Designing a minibinder against a DUF218 domain

An exposed protein surface poses two chemical problems at once: its greasy side chains need covering, while its charges and backbone groups need partners to replace any water they lose. This site on a DUF218 domain-containing protein from the Parcubacteria group presents both, with aromatic rings lying among glutamates and loops. Every structure here is a model, and every binding outcome is a prediction drawn from such models, with nothing measured.

The target: MPTDVIVGLSFGVEFKDNKYVPGITNECIAQIIKEQSTPSSIPVIAQWPVAEALFQKGILVFENIEGFTSTGQVIEEVARKMQQQEWDNAIVVTHPHLIRRALSCFKKLGINATPAPNLDSIPYNRNSKHWWNRRRFYWFFWNMIDWAYSKAVGWV

The starting 74-residue binder: MTKLERLDKKVFKALGKYVAFIPYLPFDGDGYYSDEAKKASLKKHGLNYDDYLKAKKKYQKASKEYLKLYKKLQ

Predicted starting complex, target first:
């Protein structure tokens, strides 16, 4: 099935010089979208941090999602916009942490969504406003390492 | 230059004007804020809410025109 639309979902955002900016995570998401869209001029829907990064890269965004609370709500809005265009097939570009939840939400809404390649190259942003977006995998590892260390030293 | 290419440039120009407001909207993760919150946040940064709405509307209109032609040519 041919792809109707590329969907960019943001992961974090930076607050800098009294305004919000995309940050390195959303810049990388935008770069992957650029690589996916350029050969075929596939339309792009993106959340605003990704849309801003895409604009700076010269990539046309046809719908800018001003989503702010939950992945499910953002994806419902994307689905509504896709319905308006009679689009059924999407490539989704977002951080690996979010991609599984995003695909599940699309599936529940009857949309055929597939992940873009190379999502594992997308870094966490250390300057993200939300600390859990910065180092979530790091916190998992620290908890596991701290537990293992305590056990190794005989509960010091 | 084709009609689709002209509309492409029209949408891109309109997007640029609209996107200039986006960094100054209220934002907390991936949440949606009310129009009143957007107005207050823009005012805090010396920006006019009606100018934002006009830019957003122009972008949405241009995007709709482009997509209509794009789909016809598919």
């Amino acid at each position: 099935m041919p792809t109707d639309v590329i969907v960019g979902l943001s992961f974090g955002v930076e607050f800098k010089d009294n305004k919000y900016v995309p940050g390195i995570t959303n810049e990388c998401i935008a770069q992957i979208i650029k690589e996916q869209s350029t050969p075929s001029s596939i339309p792009v829907i993106a959340q605003w941090p990704v849309a801003e990064a895409l604009f700076q890269k010269g990539i046309l965004v046809f719908e800018n999602i001003e989503g702010f609370t939950s992945t499910g709500q953002v994806i419902e809005e994307v689905a509504r916009k896709m319905q308006q265009q009679e689009w059924d097939n999407a490539i989704v570009v977002t951080h690996p942490h979010l991609i599984r939840r995003a695909l599940s939400c699309f599936k529940k809404l009857g949309i055929n969504a597939t992940p873009a390649p190379n999502l594992d190259s997308i870094p966490y942003n250390r300057n993200s406003k939300h600390w859990w977006n910065r180092r979530r995998f790091y916190w998992f590892f620290w908890n596991m390492i701290d537990w293992a260390y305590s056990k190794a030293v005989g509960w010091v | 230059m084709t009609k689709l290419e002209r509309l492409d440039k029209k949408v891109f120009k309109a997007l640029g004007k609209y996107v200039a407001f986006i960094p100054y909207l209220p934002f907390d993760g991936d949440g949606y804020y009310s129009d009143e919150a957007k107005k207050a946040s823009l005012k805090k940064h010396g920006l006019n809410y009606d100018d934002y709405l006009k830019a957003k509307k122009k972008y949405q209109k241009a995007s709709k025109e482009y997509l209509k032609l794009y789909k016809k040519l598919q």

Each mutant is made from, and compared with, the best binder so far, called the parent.

Q: F12 in binder helix 1 rests against target F55, G58 and L60, and K56 in helix 3 forms a salt bridge with target E66. What do F12N and K56L do?

A: They bring a large predicted loss, with no reliable pose. Removing either the hydrophobic cover or the charge pair could be responsible.

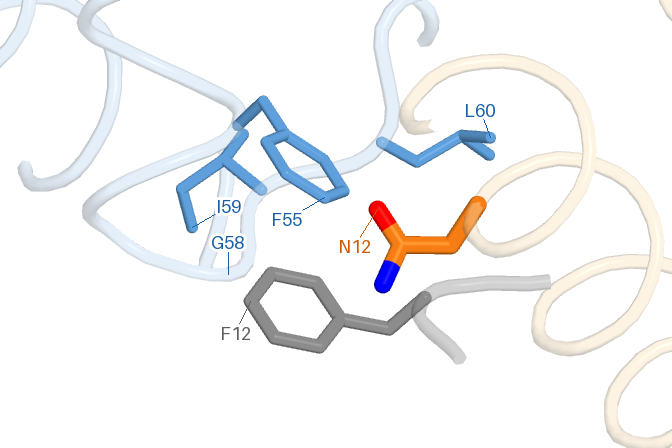
F12N beside target F55, G58, I59 and L60, with the old side chain gray, the new one orange and target residues blue. Each close-up shows one of several predicted models, with close polar atoms joined by dashes; the text follows the consensus of the predictions, so the two can differ.

Q: Y18 in helix 1 hydrogen bonds to target N64 and E66, and Y52 in helix 3 also bonds to E66. How do Y18E and Y52H fare?

A: The mutant is predicted to bind far worse, and its placement is uncertain. It alters two partners of E66 and puts a potentially repulsive carboxylate nearby.

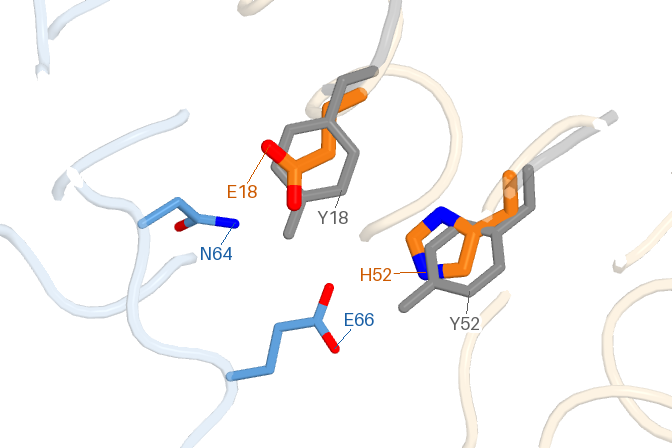
Y18E and Y52H, overlaid on the parent's pose, near target N64 and E66.

Q: What if Y18V replaces that same N64 and E66 partner, while K71F replaces a helix 3 lysine bonded to target Q85's backbone?

A: The predicted effect is strongly negative, and no convincing complex forms. Neither new side chain can hydrogen bond, which may explain it.

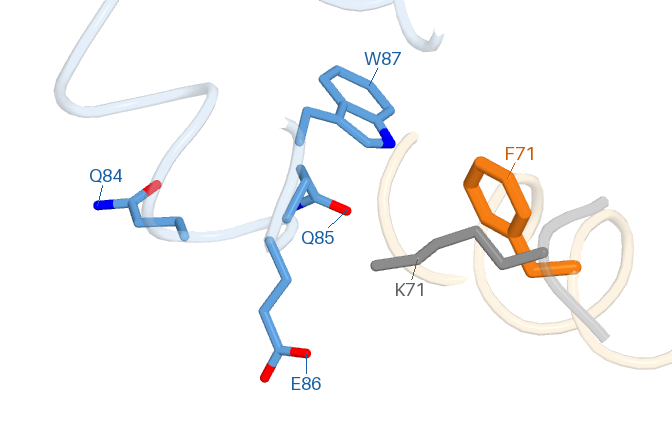
K71F near target Q85 and W87.

Q: In helix 3, K56 pairs with target E66 and Y66 leans on target F62. What about K56E with Y66K?

A: This mutant comes out far behind in the prediction, without a settled pose. Charge reversal probably repels E66, and lysine may cover F62 poorly.

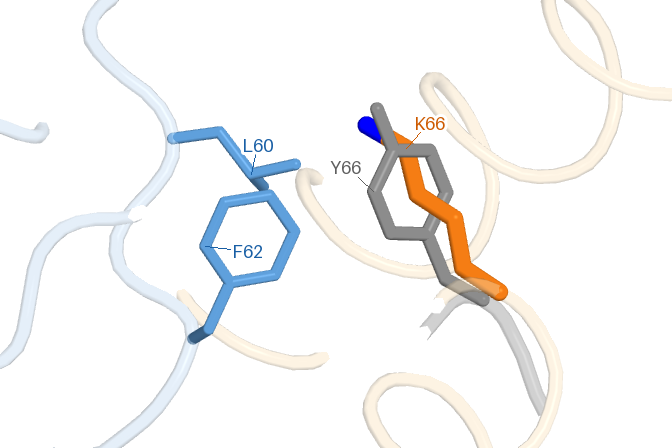
Y66K, overlaid on the parent's pose, near target L60 and F62.

Q: What does Y52H do alone, replacing the tyrosine bonded to target E66?

A: It is predicted to be strongly deleterious, leaving no dependable pose. Histidine is shorter and probably cannot reach where the hydroxyl does. This mutation could by itself account for the Y18E, Y52H result.

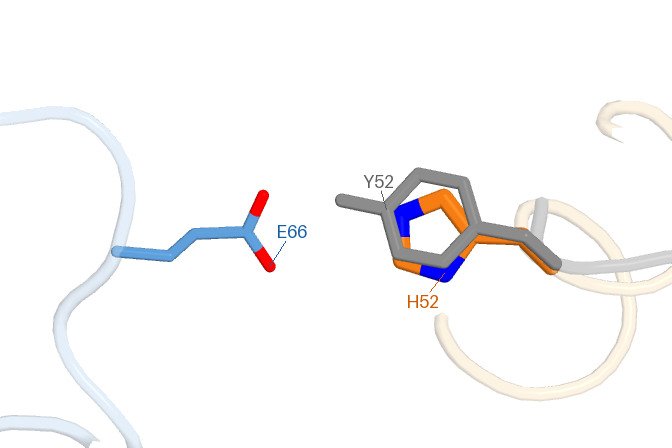
Y52H beside target E66.

Q: D30, in the loop after helix 1, grazes target F68 and T69, while Y70 in helix 3 lies against target P43. What follows from D30M and Y70K?

A: A large predicted loss follows, with no clear docking. Aromatic rings pack well on proline, so Y70K is a plausible but untested culprit.

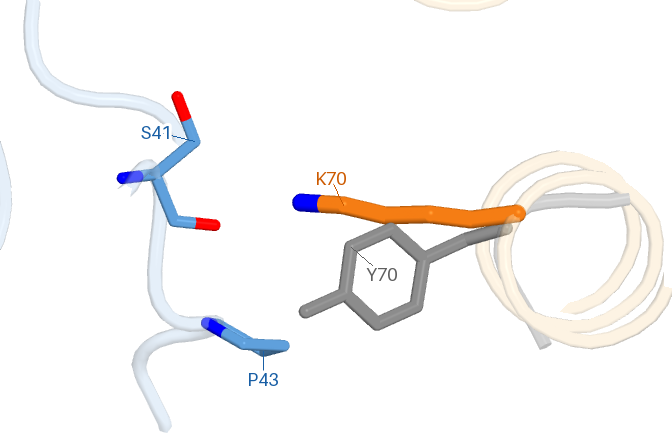
Y70K, overlaid on the parent's pose, near target S41 and P43.

Q: Binder Y18 bonds to target N64 and E66, while neighboring V19 has no stable contact. How do Y18S and V19K compare?

A: The pair is predicted to be neutral, so the parent stays. S18 loses the tyrosine's contacts, but K19 lies against target F55 and forms a salt bridge with target E52. That may compensate, and it shows that Y18 is replaceable in some settings.

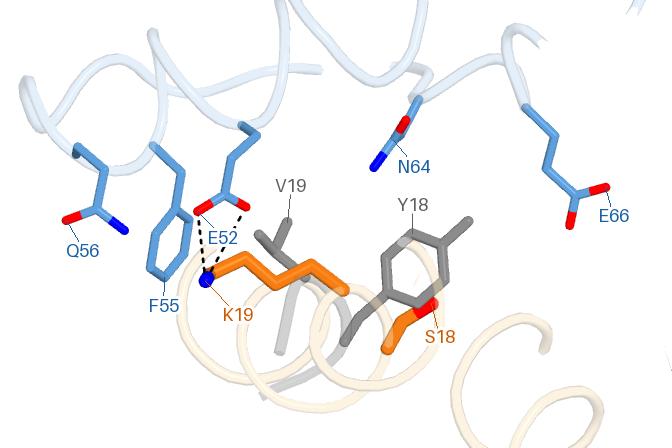
V19K and Y18S with target E52, F55, N64 and E66.

Q: In the binder's loop, F27 nestles among target V13, Y20, W48 and F68, and G31 shares a backbone hydrogen bond with F68. What do F27M and G31R do?

A: The mutant is predicted to bind much worse and cannot be placed reliably. Arginine may disturb a turn that needs glycine, or flexible methionine may fit the cluster poorly.

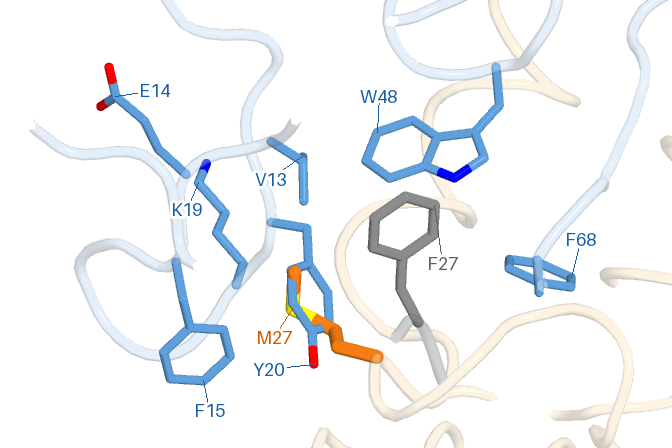
F27M, overlaid on the parent's pose, among target V13, Y20, W48 and F68.

Q: Suppose F27I alters that same cluster contact, while P23G replaces a proline touching target K19 near the end of helix 1?

A: The result is a large predicted gain, and this mutant becomes the parent. I27 keeps the phenylalanine's partners, and G23 makes a backbone hydrogen bond with target Y20. Glycine has the amide hydrogen and flexibility that proline lacks, which may allow this bond, though either mutation could drive the gain.

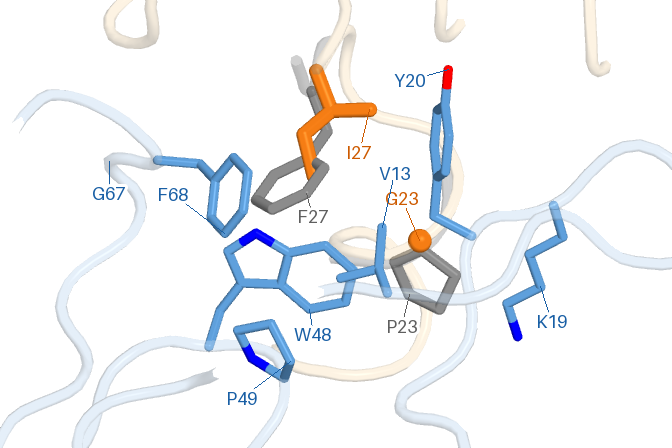
F27I and P23G with target V13, K19, Y20, W48 and F68.

Q: The binder's loop residue Y32 now touches target G67 and T69. What does Y32K change?

A: Predicted binding is about the same, and the parent is kept. K32 makes no lasting contact, suggesting that the ring's packing adds little here.

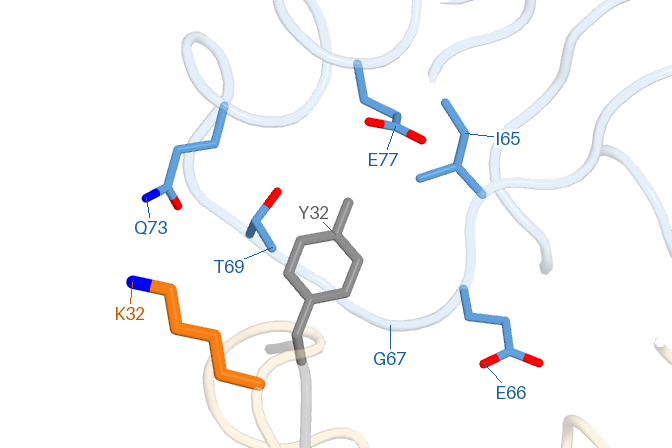
Y32K near target G67, T69, Q73 and E77.

Q: In helix 3, L67 contacts target F62, Q85 and W87, and K71 bonds to Q85's backbone. How about L67V with K71E?

A: They are predicted to be highly deleterious, and the pose becomes uncertain. Valine may be too short for the patch, and glutamate cannot donate a hydrogen bond to a backbone carbonyl.

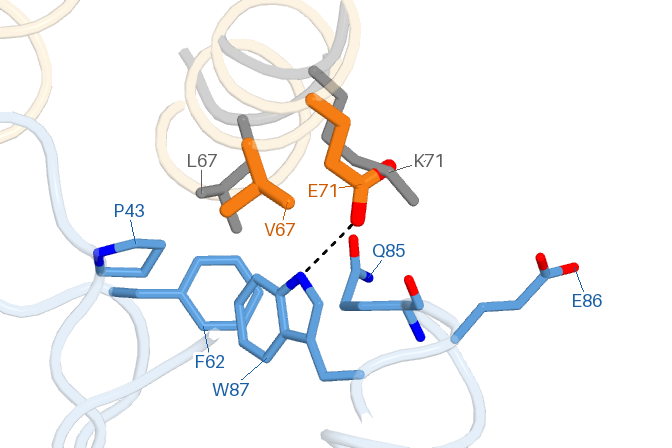
L67V and K71E with target P43, F62, Q85 and W87.

Q: G16 in helix 1 just brushes target F55, as loop residue L25 does target Y20 and E66. What comes of G16R and L25H?

A: The mutant falls far behind in the prediction, with no trustworthy pose. Such light contacts do not explain the loss.

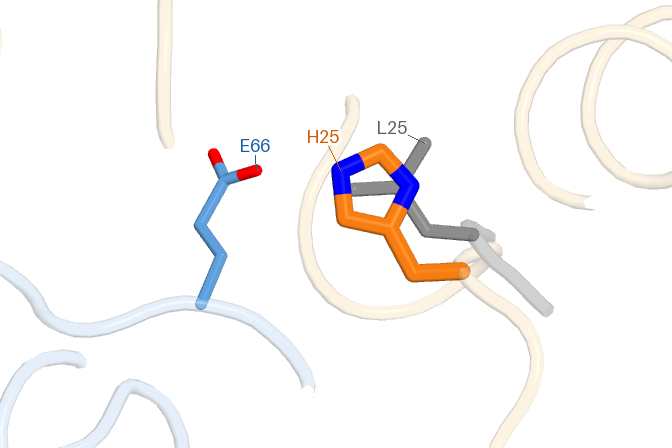
L25H near target E66.

Q: D8 in helix 1 hardly reaches target L60, and loop residue Y33 has no regular partner. What do D8Y and Y33D bring?

A: The predicted effect is positive, and both are carried forward. Y8 covers target L60 and F62 and hydrogen bonds to L60's backbone, while D33 remains unengaged. The contacts point to Y8, although it is not tested alone.

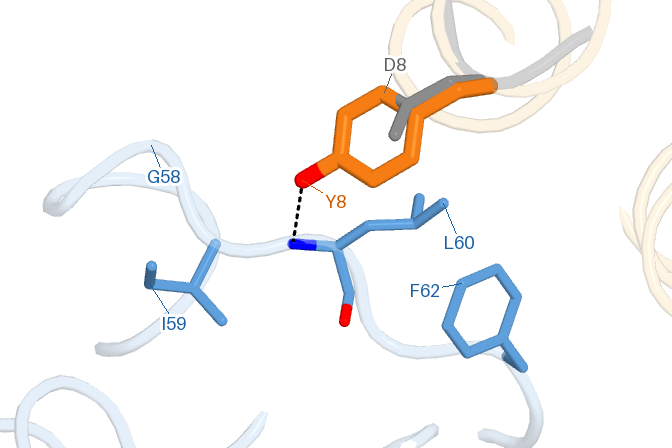
D8Y with target G58, I59, L60 and F62.

Q: S63 in helix 3 hydrogen bonds to target F62's backbone. What happens with S63P?

A: It is predicted to bind worse. Proline still touches F62 but gives up the hydrogen bond, and it may also strain the helix.

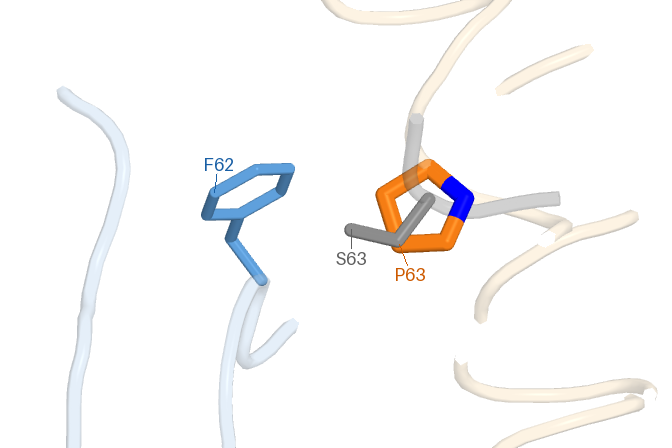
S63P beside target F62.

Q: Binder G16 skims target F55, while Y32 now meets target G67 and Q73 and bonds to target E77. How do G16M and Y32Q fare?

A: They give a large predicted loss. M16 reaches F55, but Q32 holds no contact, and binder L15 and I27 lose target V61 and F68, respectively. Since Y32K is neutral in an earlier parent, bulk at position 16 may be shifting the binder, though the lost E77 bond could also matter.

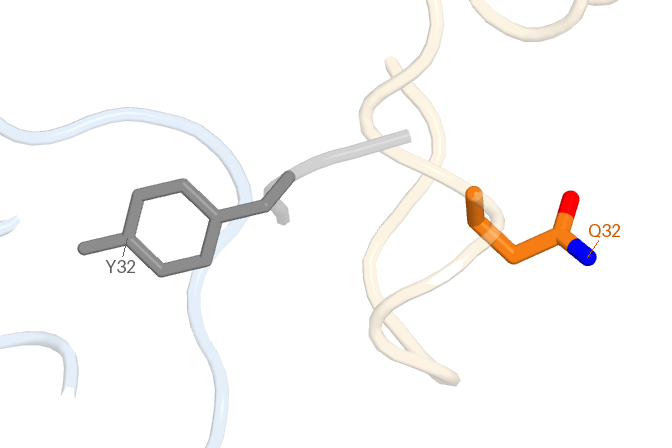
Y32Q, with the parent overlaid on the new pose and no target residue close enough to draw.

Q: V19 in helix 1 now sits against target F55. What does V19L do?

A: It is predicted to be beneficial and joins the parent. L19 keeps that contact, and binder I22 regains one with target E66. The longer leucine probably fits more snugly, and it also favors helices more than valine does.

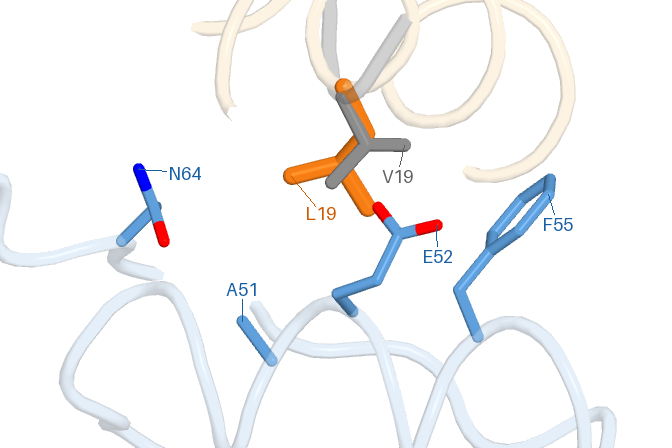
V19L with target A51, E52, F55 and N64.

Q: V11 in helix 1 touches target L60, and L67 in helix 3 meets target P43, F62 and W87. What about V11A with L67I?

A: The mutant comes out ahead in the prediction and becomes the parent. Both positions keep their partners, while binder Y8 adds a bond to target G58's backbone and binder L15 reaches L60. Alanine may let helix 1 settle closer, but isoleucine's shape could contribute too.

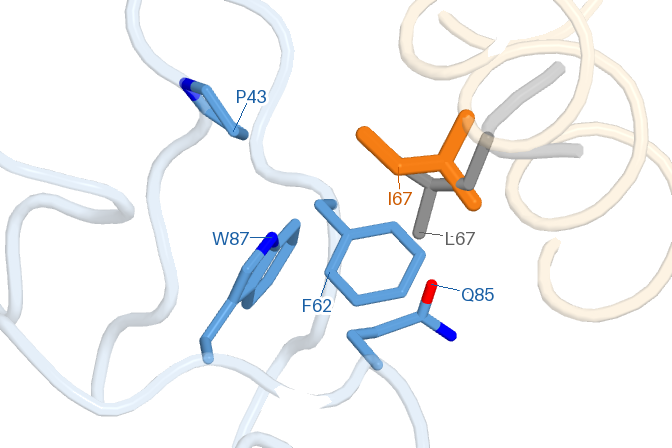
L67I with target P43, F62, Q85 and W87.

Q: Binder F12 spans target F55, G58, I59 and L60, while K44 in helix 2 has no consistent contact. What is the effect of F12L and K44A?

A: The predicted effect is neutral, and the parent stands. L12 keeps all those partners except I59, and A44 stays off the target. An aliphatic side chain apparently can do this ring's job.

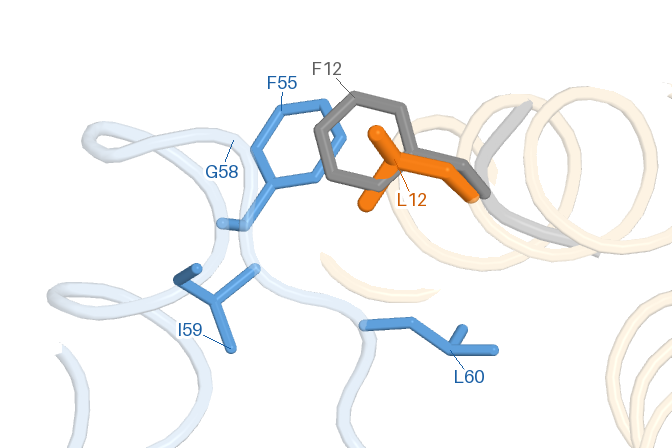
F12L against target F55, G58, I59 and L60.

Q: In helix 1, A11 touches target L60, and L15 touches target F55, L60 and V61. How do A11M and L15F compare?

A: They produce a predicted loss and are dropped. M11 adds target F62 and F15 adds target A51 and N64, but binder Y8 and Y59 lose hydrogen bonds to the backbone of target L60 and E63, respectively. The extra bulk may push these polar groups out of position.

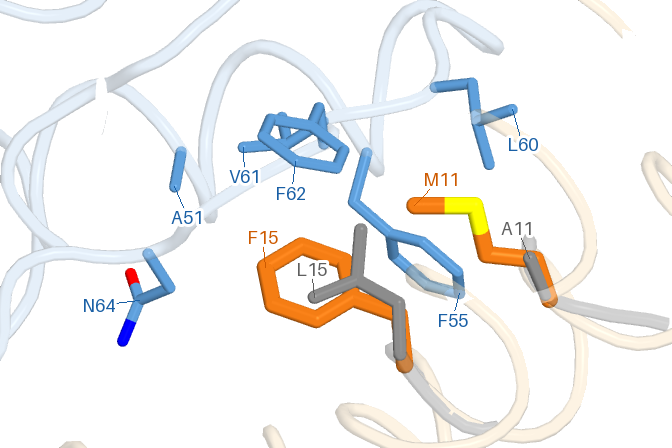
L15F and A11M with target A51, F55, L60, F62 and N64.

The best design overall carries D8Y, V11A, V19L, P23G, F27I, Y33D and L67I, and is predicted to bind far better than the start.

Its sequence: MTKLERLYKKAFKALGKYLAFIGYLPIDGDGYDSDEAKKASLKKHGLNYDDYLKAKKKYQKASKEYIKLYKKLQ

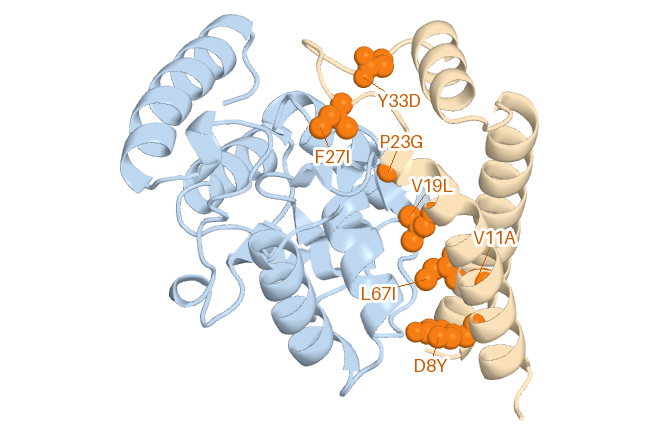
The final complex, with the target pale blue, the binder pale orange and side chains that differ from the start as orange spheres.

The predictions favor a closely fitted hydrophobic face on helix 1 over target F55 and L60: alanine at binder position 11, phenylalanine or leucine at 12, leucines at 15 and 19, and a tyrosine at 8 that also bonds to the target's backbone. They favor glycine at 23 together with isoleucine at 27 near target Y20 and F68, and isoleucine at 67 against target P43, F62 and W87, with binder Y70 also covering P43.

Among polar contacts, the favored design surrounds target E66 with binder Y18, K38, Y52 and K56, and the evidence is clearest for tyrosine at 52. Binder Y59, S63 and K71 supply hydrogen bonds to the target's backbone. The predictions argue against histidine at 52 and proline at 63. Less certainly, because these mutations come in pairs, they also discourage acids at 56 or 71, asparagine at 12, and extra bulk at 11, 15 or 16.